# Side-chain swaps in a nanobody against a Cellulomonas MmcQ/YjbR protein

A lone tryptophan stands out among the aliphatic and charged residues of a mostly helical site on the target, a MmcQ/YjbR family DNA-binding protein from Cellulomonas. The binder is a 121-residue nanobody. All structures and outcomes here are computed predictions, not measurements.

Target sequence: MATWEDVAAAVTALPDTAEPTPRRWTAHGRGLVWERPLRRSDHEALGPDAWPGEIVCVRTPDLDAKDALLASAPDVWFTTPHFHGYPAVLARLERLDADEAAEVVTDGWLSLVPRRTARAWLDAHPEVAPG

Starting binder: QVQLQESGGGLVQAGGSLRLSCAASGTDIYLYTTGWYRQAPGKEREFVAAITWSGRTYYADSVKGRFTISRDNAKNTVYLQMNSLKPEDTAVYYCAVRDVFGGDGGRPTYWGQGTQVTVSS

Co-folded model of the target and the binder:
Amino acid sequence: MATWEDVAAAVTALPDTAEPTPRRWTAHGRGLVWERPLRRSDHEALGPDAWPGEIVCVRTPDLDAKDALLASAPDVWFTTPHFHGYPAVLARLERLDADEAAEVVTDGWLSLVPRRTARAWLDAHPEVAPG
Amino acid sequence: QVQLQESGGGLVQAGGSLRLSCAASGTDIYLYTTGWYRQAPGKEREFVAAITWSGRTYYADSVKGRFTISRDNAKNTVYLQMNSLKPEDTAVYYCAVRDVFGGDGGRPTYWGQGTQVTVSS
Repeated sequence: MATWEDVAAAVTALPDTAEPTPRRWTAHGRGLVWERPLRRSDHEALGPDAWPGEIVCVRTPDLDAKDALLASAPDVWFTTPHFHGYPAVLARLERLDADEAAEVVTDGWLSLVPRRTARAWLDAHPEVAPG
Repeated sequence: QVQLQESGGGLVQAGGSLRLSCAASGTDIYLYTTGWYRQAPGKEREFVAAITWSGRTYYADSVKGRFTISRDNAKNTVYLQMNSLKPEDTAVYYCAVRDVFGGDGGRPTYWGQGTQVTVSS
């Protein structure tokens, strides 16, 4: 569903971002979204659930946002003990919708950049169909 | 300070519908991700639905297709339309808002006081 090109496009649409190393993106110098292959300890923790495909890690605004993603689509979003208590979530890239990837990356970005930057961006990108 | 007022709970027969409302004051609701959570007696609080600043929605698997979250920015209110209710949906439902701006030390989650939903067989 989503590709690394979709992830890159989502980040480049946002100001104050960079890709200091391939498939690792920052917002205001802080980690935003990155390729995160499973390590040995992750395989031990996940067992048969270990995803053999591409894995992207995305910074979430907080732990509640992380939990909401995990609850909403557990076949897409997951976590490991390594990430316990850390506001980032993993996705099975091939199962992630490209529009959802852009939304989640943007949510993370809003939480990482200065408030003035985030507010200006929000004011320029209002909700499409406010009720 | 952000204040949340929940309403719309009550007793309903299985298969029925309710609409919950979460009216916000002290801020503009679109600057927050708004979620609905529920807690049945003896169970942990669980995620039900959320709506983000852009209007994108997320649902727990157990409510997909039956529940719809929406937002009215002019009324500063988030709604949860609950259709095809089942006895397992019985819980206290809480709305919560989280600031989209997390950077410098984060923002607290603001919770409503909850509204009881009871679905009879």

Numbering is sequential along each chain and follows no antibody scheme. The tryptophan is target W121, which initially lies against binder W53 in CDR2. In the binder's CDR3, D99 forms a salt bridge with target R115, while framework F47 rests on target A68, A71 and S72.

## Trial 1: Y59I

In the Y59I variant, predicted binding is stronger than in the starting design. The CDR2 tyrosine only grazes target S72, and isoleucine grazes A71 and S72, which hardly explains the gain. Elsewhere, binder G102 gains a backbone hydrogen bond with target L110, binder R98 shifts from target D64 to D62, and binder Y58 stops packing against target E100. The swap is kept.

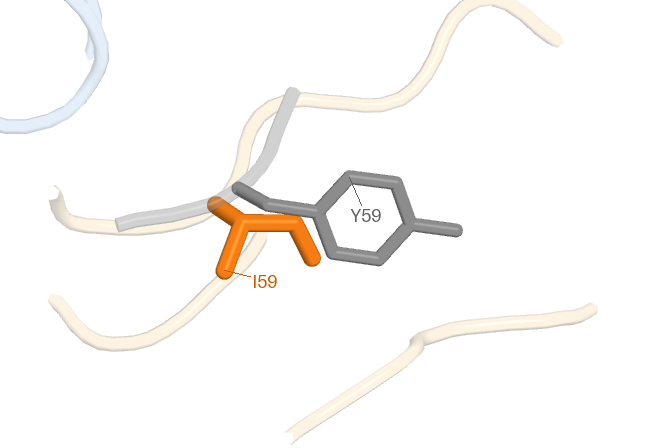
Y59I, with the old side chain gray and the new one orange; target residues, blue in close-ups, are too distant to be drawn here. These views use one predicted model apiece and draw its polar contacts as dashes; the text goes by what most predictions agree on, which may be fewer bonds.

## Trial 2: R98I

As far as predicted binding goes, R98I is severely detrimental. In the running best, this CDR3 arginine lies against target D62 and forms a salt bridge with it. With isoleucine, the binder cannot be placed reliably, so the lost charge pair is a likely but inferred cause. R98 stays.

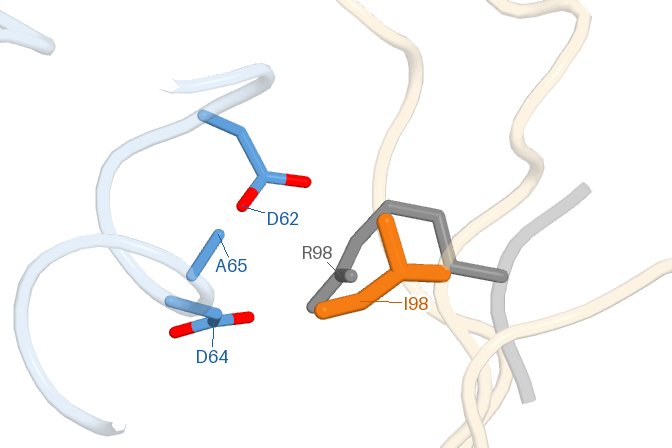
R98I beside target D62, D64 and A65.

## Trial 3: V100I

The V100I variant is predicted to bind better than the running best. Valine in CDR3 brushes target L110 and L122; isoleucine, one carbon larger, also brushes S111 and may fill this nonpolar patch more fully. Framework N73 of the binder gains a hydrogen bond to the backbone of target G131. The swap is carried forward.

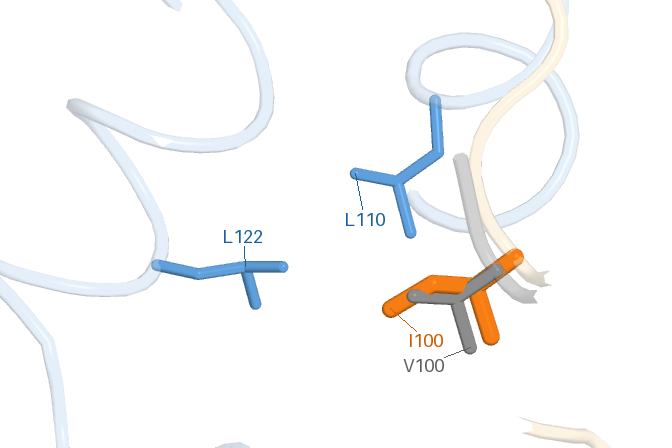
V100I beside target L110 and L122.

## Trial 4: S54R

S54R pushes predicted binding upward. The CDR2 serine hydrogen-bonds to target E103, whereas arginine packs against it. Binder T52 loses its own hydrogen bond to E103, and binder W53 leaves target T106. A long, positive side chain plausibly suits this acidic surface, although no salt bridge appears. The swap joins the running best.

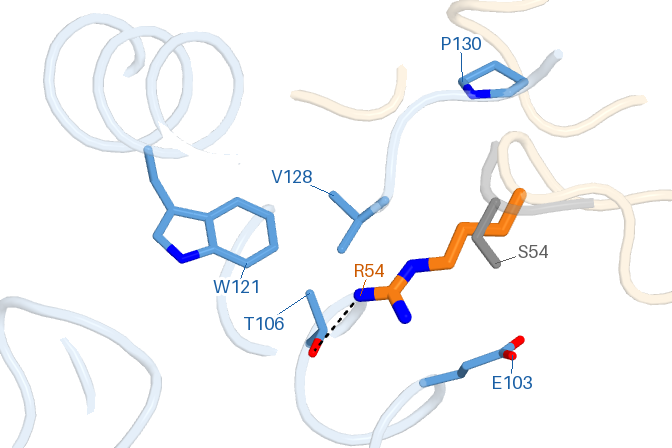
S54R with target E103, T106, W121, V128 and P130.

## Trial 5: R107V

When R107V is modelled, the complex is about as stable as with the running best. The CDR3 arginine rests on target P61, while valine finds no lasting partner. Binder R98 moves its packing from target D62 to P61, which may compensate. The swap is not adopted.

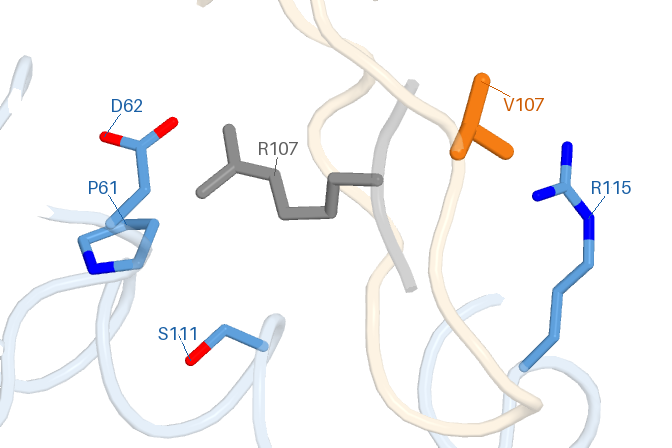
R107V with target P61, D62, S111 and R115.

## Trial 6: I100M

Computationally, the binder carrying I100M compares very unfavorably with the running best. Isoleucine by now sits against target L110, and methionine reaches both L110 and L122. The contacts do not explain the loss, though a flexible chain may cost more to hold in place. I100 stays.

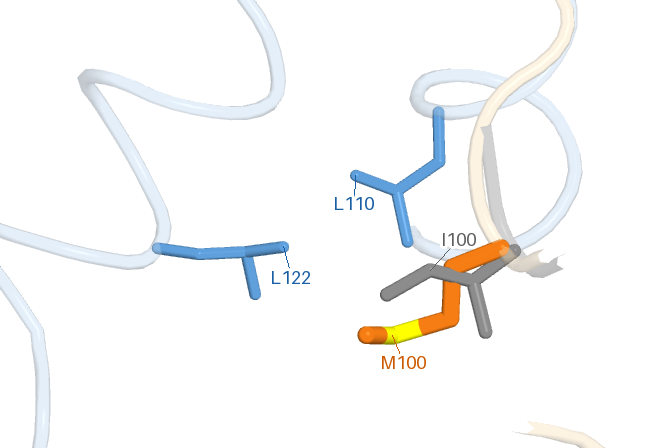
I100M beside target L110 and L122.

## Trial 7: I100L

In the I100L variant, predicted binding is weaker than in the running best. Both isomers contact target L110, suggesting that the position of the branch matters. Binder Y58 gains packing against target E100, while binder R98 loses packing against target D62. The swap is discarded.

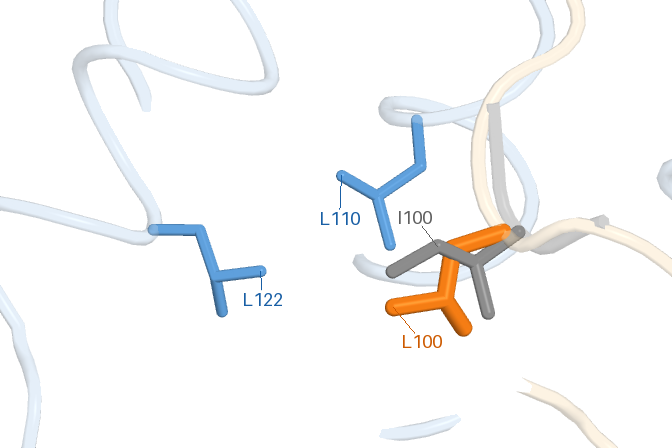
I100L beside target L110 and L122.

## Trial 8: I100V

For modelled binding, I100V is strongly detrimental. Restoring valine replaces packing against target L110 with glancing contact at L110 and L122, probably because it is too short. The direction agrees with trial 3, though the effect is larger in this binder, which also carries R54. Isoleucine remains.

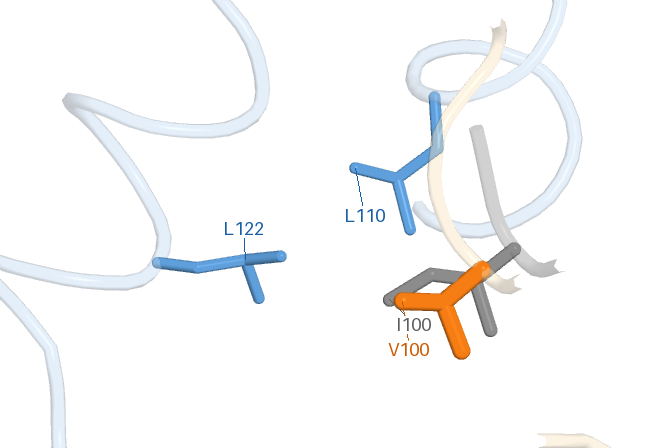
I100V beside target L110 and L122.

## Trial 9: W53R

The W53R variant is expected to bind worse than the running best. The CDR2 tryptophan hydrogen-bonds to target D107 and covers L110, L122, V128 and A129. Arginine retains L122 and forms a salt bridge with target E127, which apparently cannot replace the broad ring. Among other shifts, binder T52 regains target E103, but binder D99 loses its salt bridge with target R115. W53 stays.

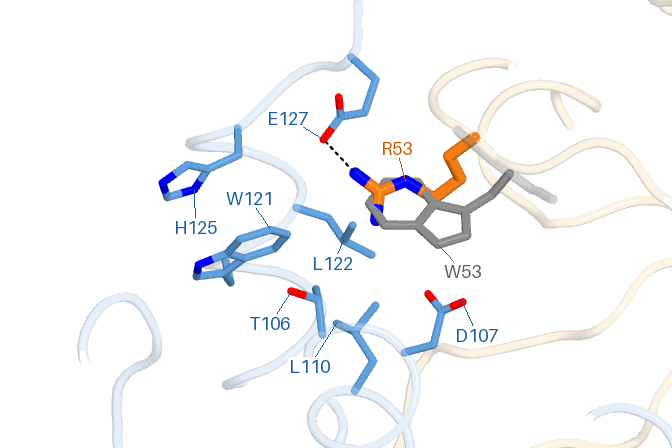
W53R with target residues including D107, L110, W121, L122 and E127.

## Trial 10: Y58H

Y58H pushes predicted binding downward. This CDR2 tyrosine lies against target L69 and S72 and hydrogen-bonds to E100. Histidine offers only a hydrogen bond to S72, its smaller ring presumably unable to span the same surface. The running best is unchanged.

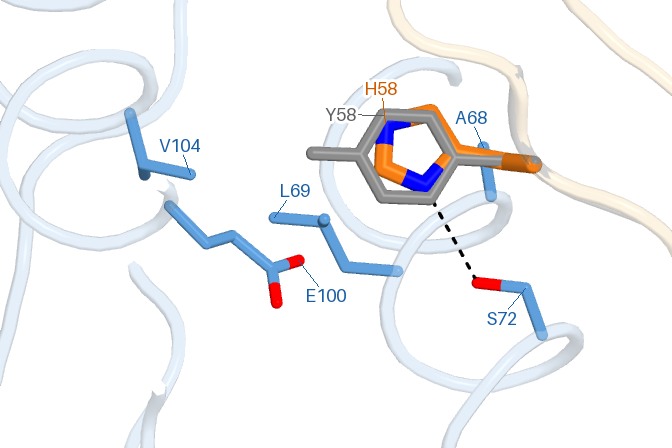
Y58H with target A68, L69, S72, E100 and V104.

## Trial 11: F101D

When F101D is modelled, the complex is greatly destabilized. The CDR3 phenylalanine nestles among target R115, A118, R119 and L122, whereas the aspartate variant yields no dependable binding geometry. Despite the arginines, this patch seems to favor a ring against its hydrocarbon surfaces over a small negative group. The swap is dropped.

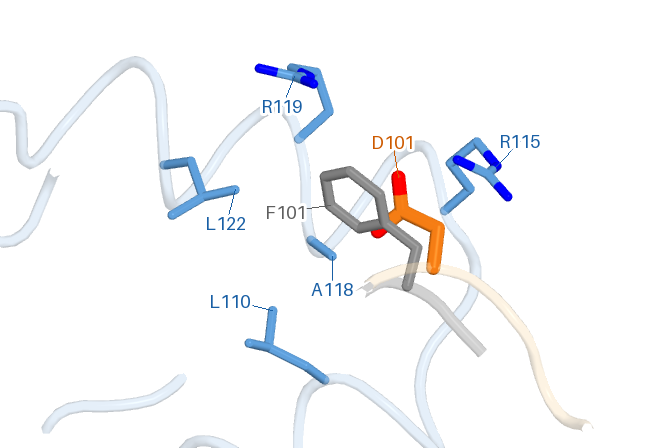
F101D laid onto the earlier design's pose, with target L110, R115, A118, R119 and L122.

## Trial 12: F101R

Computationally, F101R binds less favorably than the running best. Of the ring's partners, arginine keeps only target L122, and target R115 and R119 may repel it. Binder D99 loses its salt bridge with R115, and binder I100 and G102 lose their hold on target L110. New contacts from binder T52 and Y58 evidently do not compensate, and F101 stays.

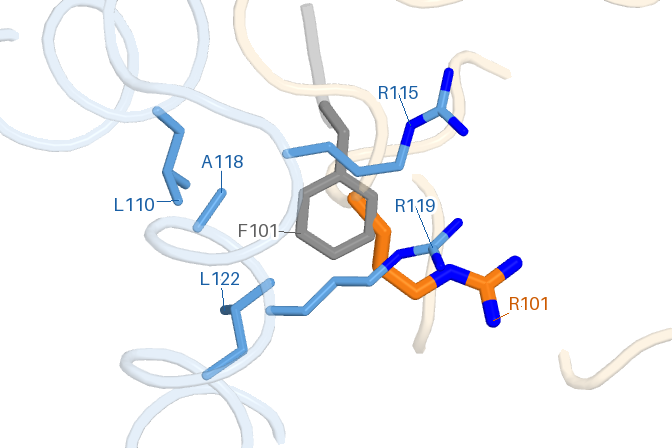
F101R with target L110, R115, A118, R119 and L122.

## Trial 13: Y30R

In the Y30R variant, predicted binding is stronger than in the running best. Either residue at this CDR1 position merely skims target P130, so the contacts leave the gain unexplained. Longer-range attraction to the acidic target is one possibility. The swap is kept.

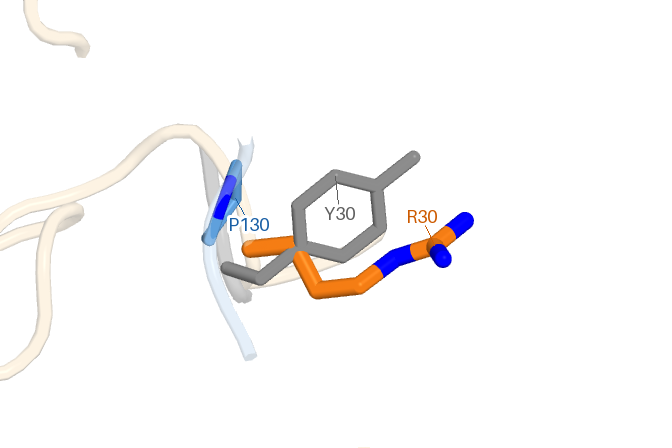
Y30R near target P130.

## Trial 14: R56Y

As far as predicted binding goes, R56Y is highly detrimental. Both residues at this CDR2 position lie against target E100 and E103, but tyrosine cannot keep the salt bridge with E103. Binder R54 takes up a bridge to E103, so the source of the charge may matter. Binder Y58 also loses its hydrogen bond to target E100, and binder I100 its packing against target L110. R56 stays.

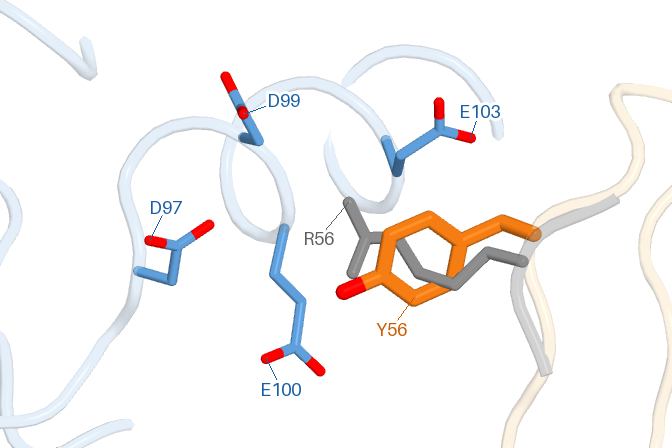
R56Y with target D97, D99, E100 and E103.

## Trial 15: Y58K

The Y58K variant is predicted to bind far worse than the running best. Tyrosine contacts target L69, S72 and E100 and hydrogen-bonds to the last. Lysine keeps only L69 and makes no salt bridge with the nearby glutamate. Together with Y58H, this suggests a need for a large ring with a polar tip. The swap is discarded.

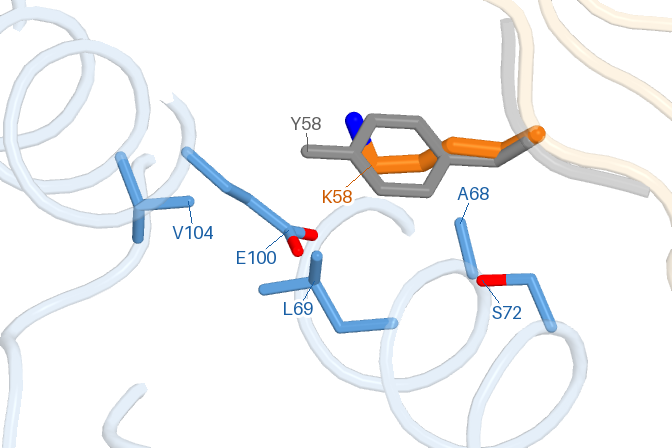
Y58K with target A68, L69, S72, E100 and V104.

## Trial 16: I100R

I100R pushes computed binding downward. Arginine gives up isoleucine's contact with target L110 and leans on L122 instead. It costs less than methionine or valine did in earlier trials, so exact shape seems more important here than nonpolar character alone. I100 is retained.

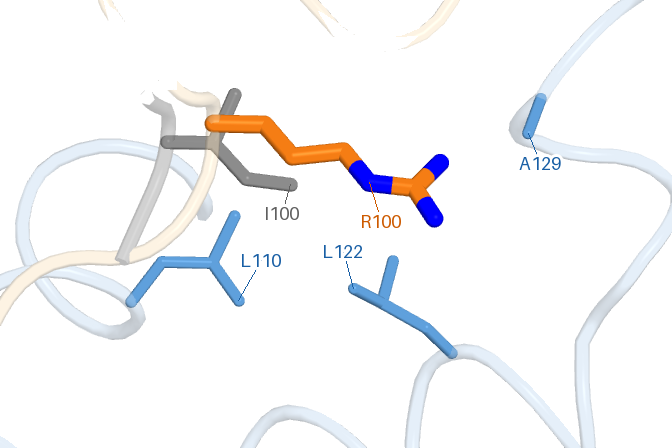
I100R with target L110, L122 and A129.

## The resulting design

The overall best is Y30R + S54R + Y59I + V100I. It is predicted to bind far better than the starting design, and its interface is modelled with confidence.

Final binder: QVQLQESGGGLVQAGGSLRLSCAASGTDIRLYTTGWYRQAPGKEREFVAAITWRGRTYIADSVKGRFTISRDNAKNTVYLQMNSLKPEDTAVYYCAVRDIFGGDGGRPTYWGQGTQVTVSS

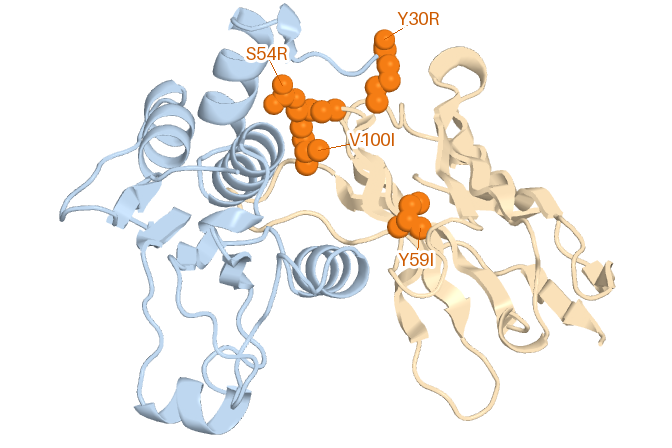
The final complex, with the target pale blue, the binder pale orange and the side chains that differ from the start as orange spheres.

## What this target wants from a binder

The predictions favor an interface carried by CDR2 and CDR3, with large aromatic side chains on the target's helices. Binder W53 covers target L110, L122 and V128 while hydrogen-bonding to D107. Binder Y58 spans target L69, S72 and E100, and binder F101 sits among target R115, A118, R119 and L122. At binder position 100, isoleucine against target L110 is preferred to valine, leucine, methionine and arginine.

The predictions also favor arginine facing acidic patches: binder R98 at target D62 and D64, and binder R56 and R54 at target E103. At the margins, binder R30 and I59 help for reasons their contacts leave unclear, while position 107 tolerates valine.

The changes to avoid, on this computed evidence, are charged or smaller residues at binder positions 53, 58 and 101, loss of the positive charge at 56 or 98, and even conservative replacements for I100.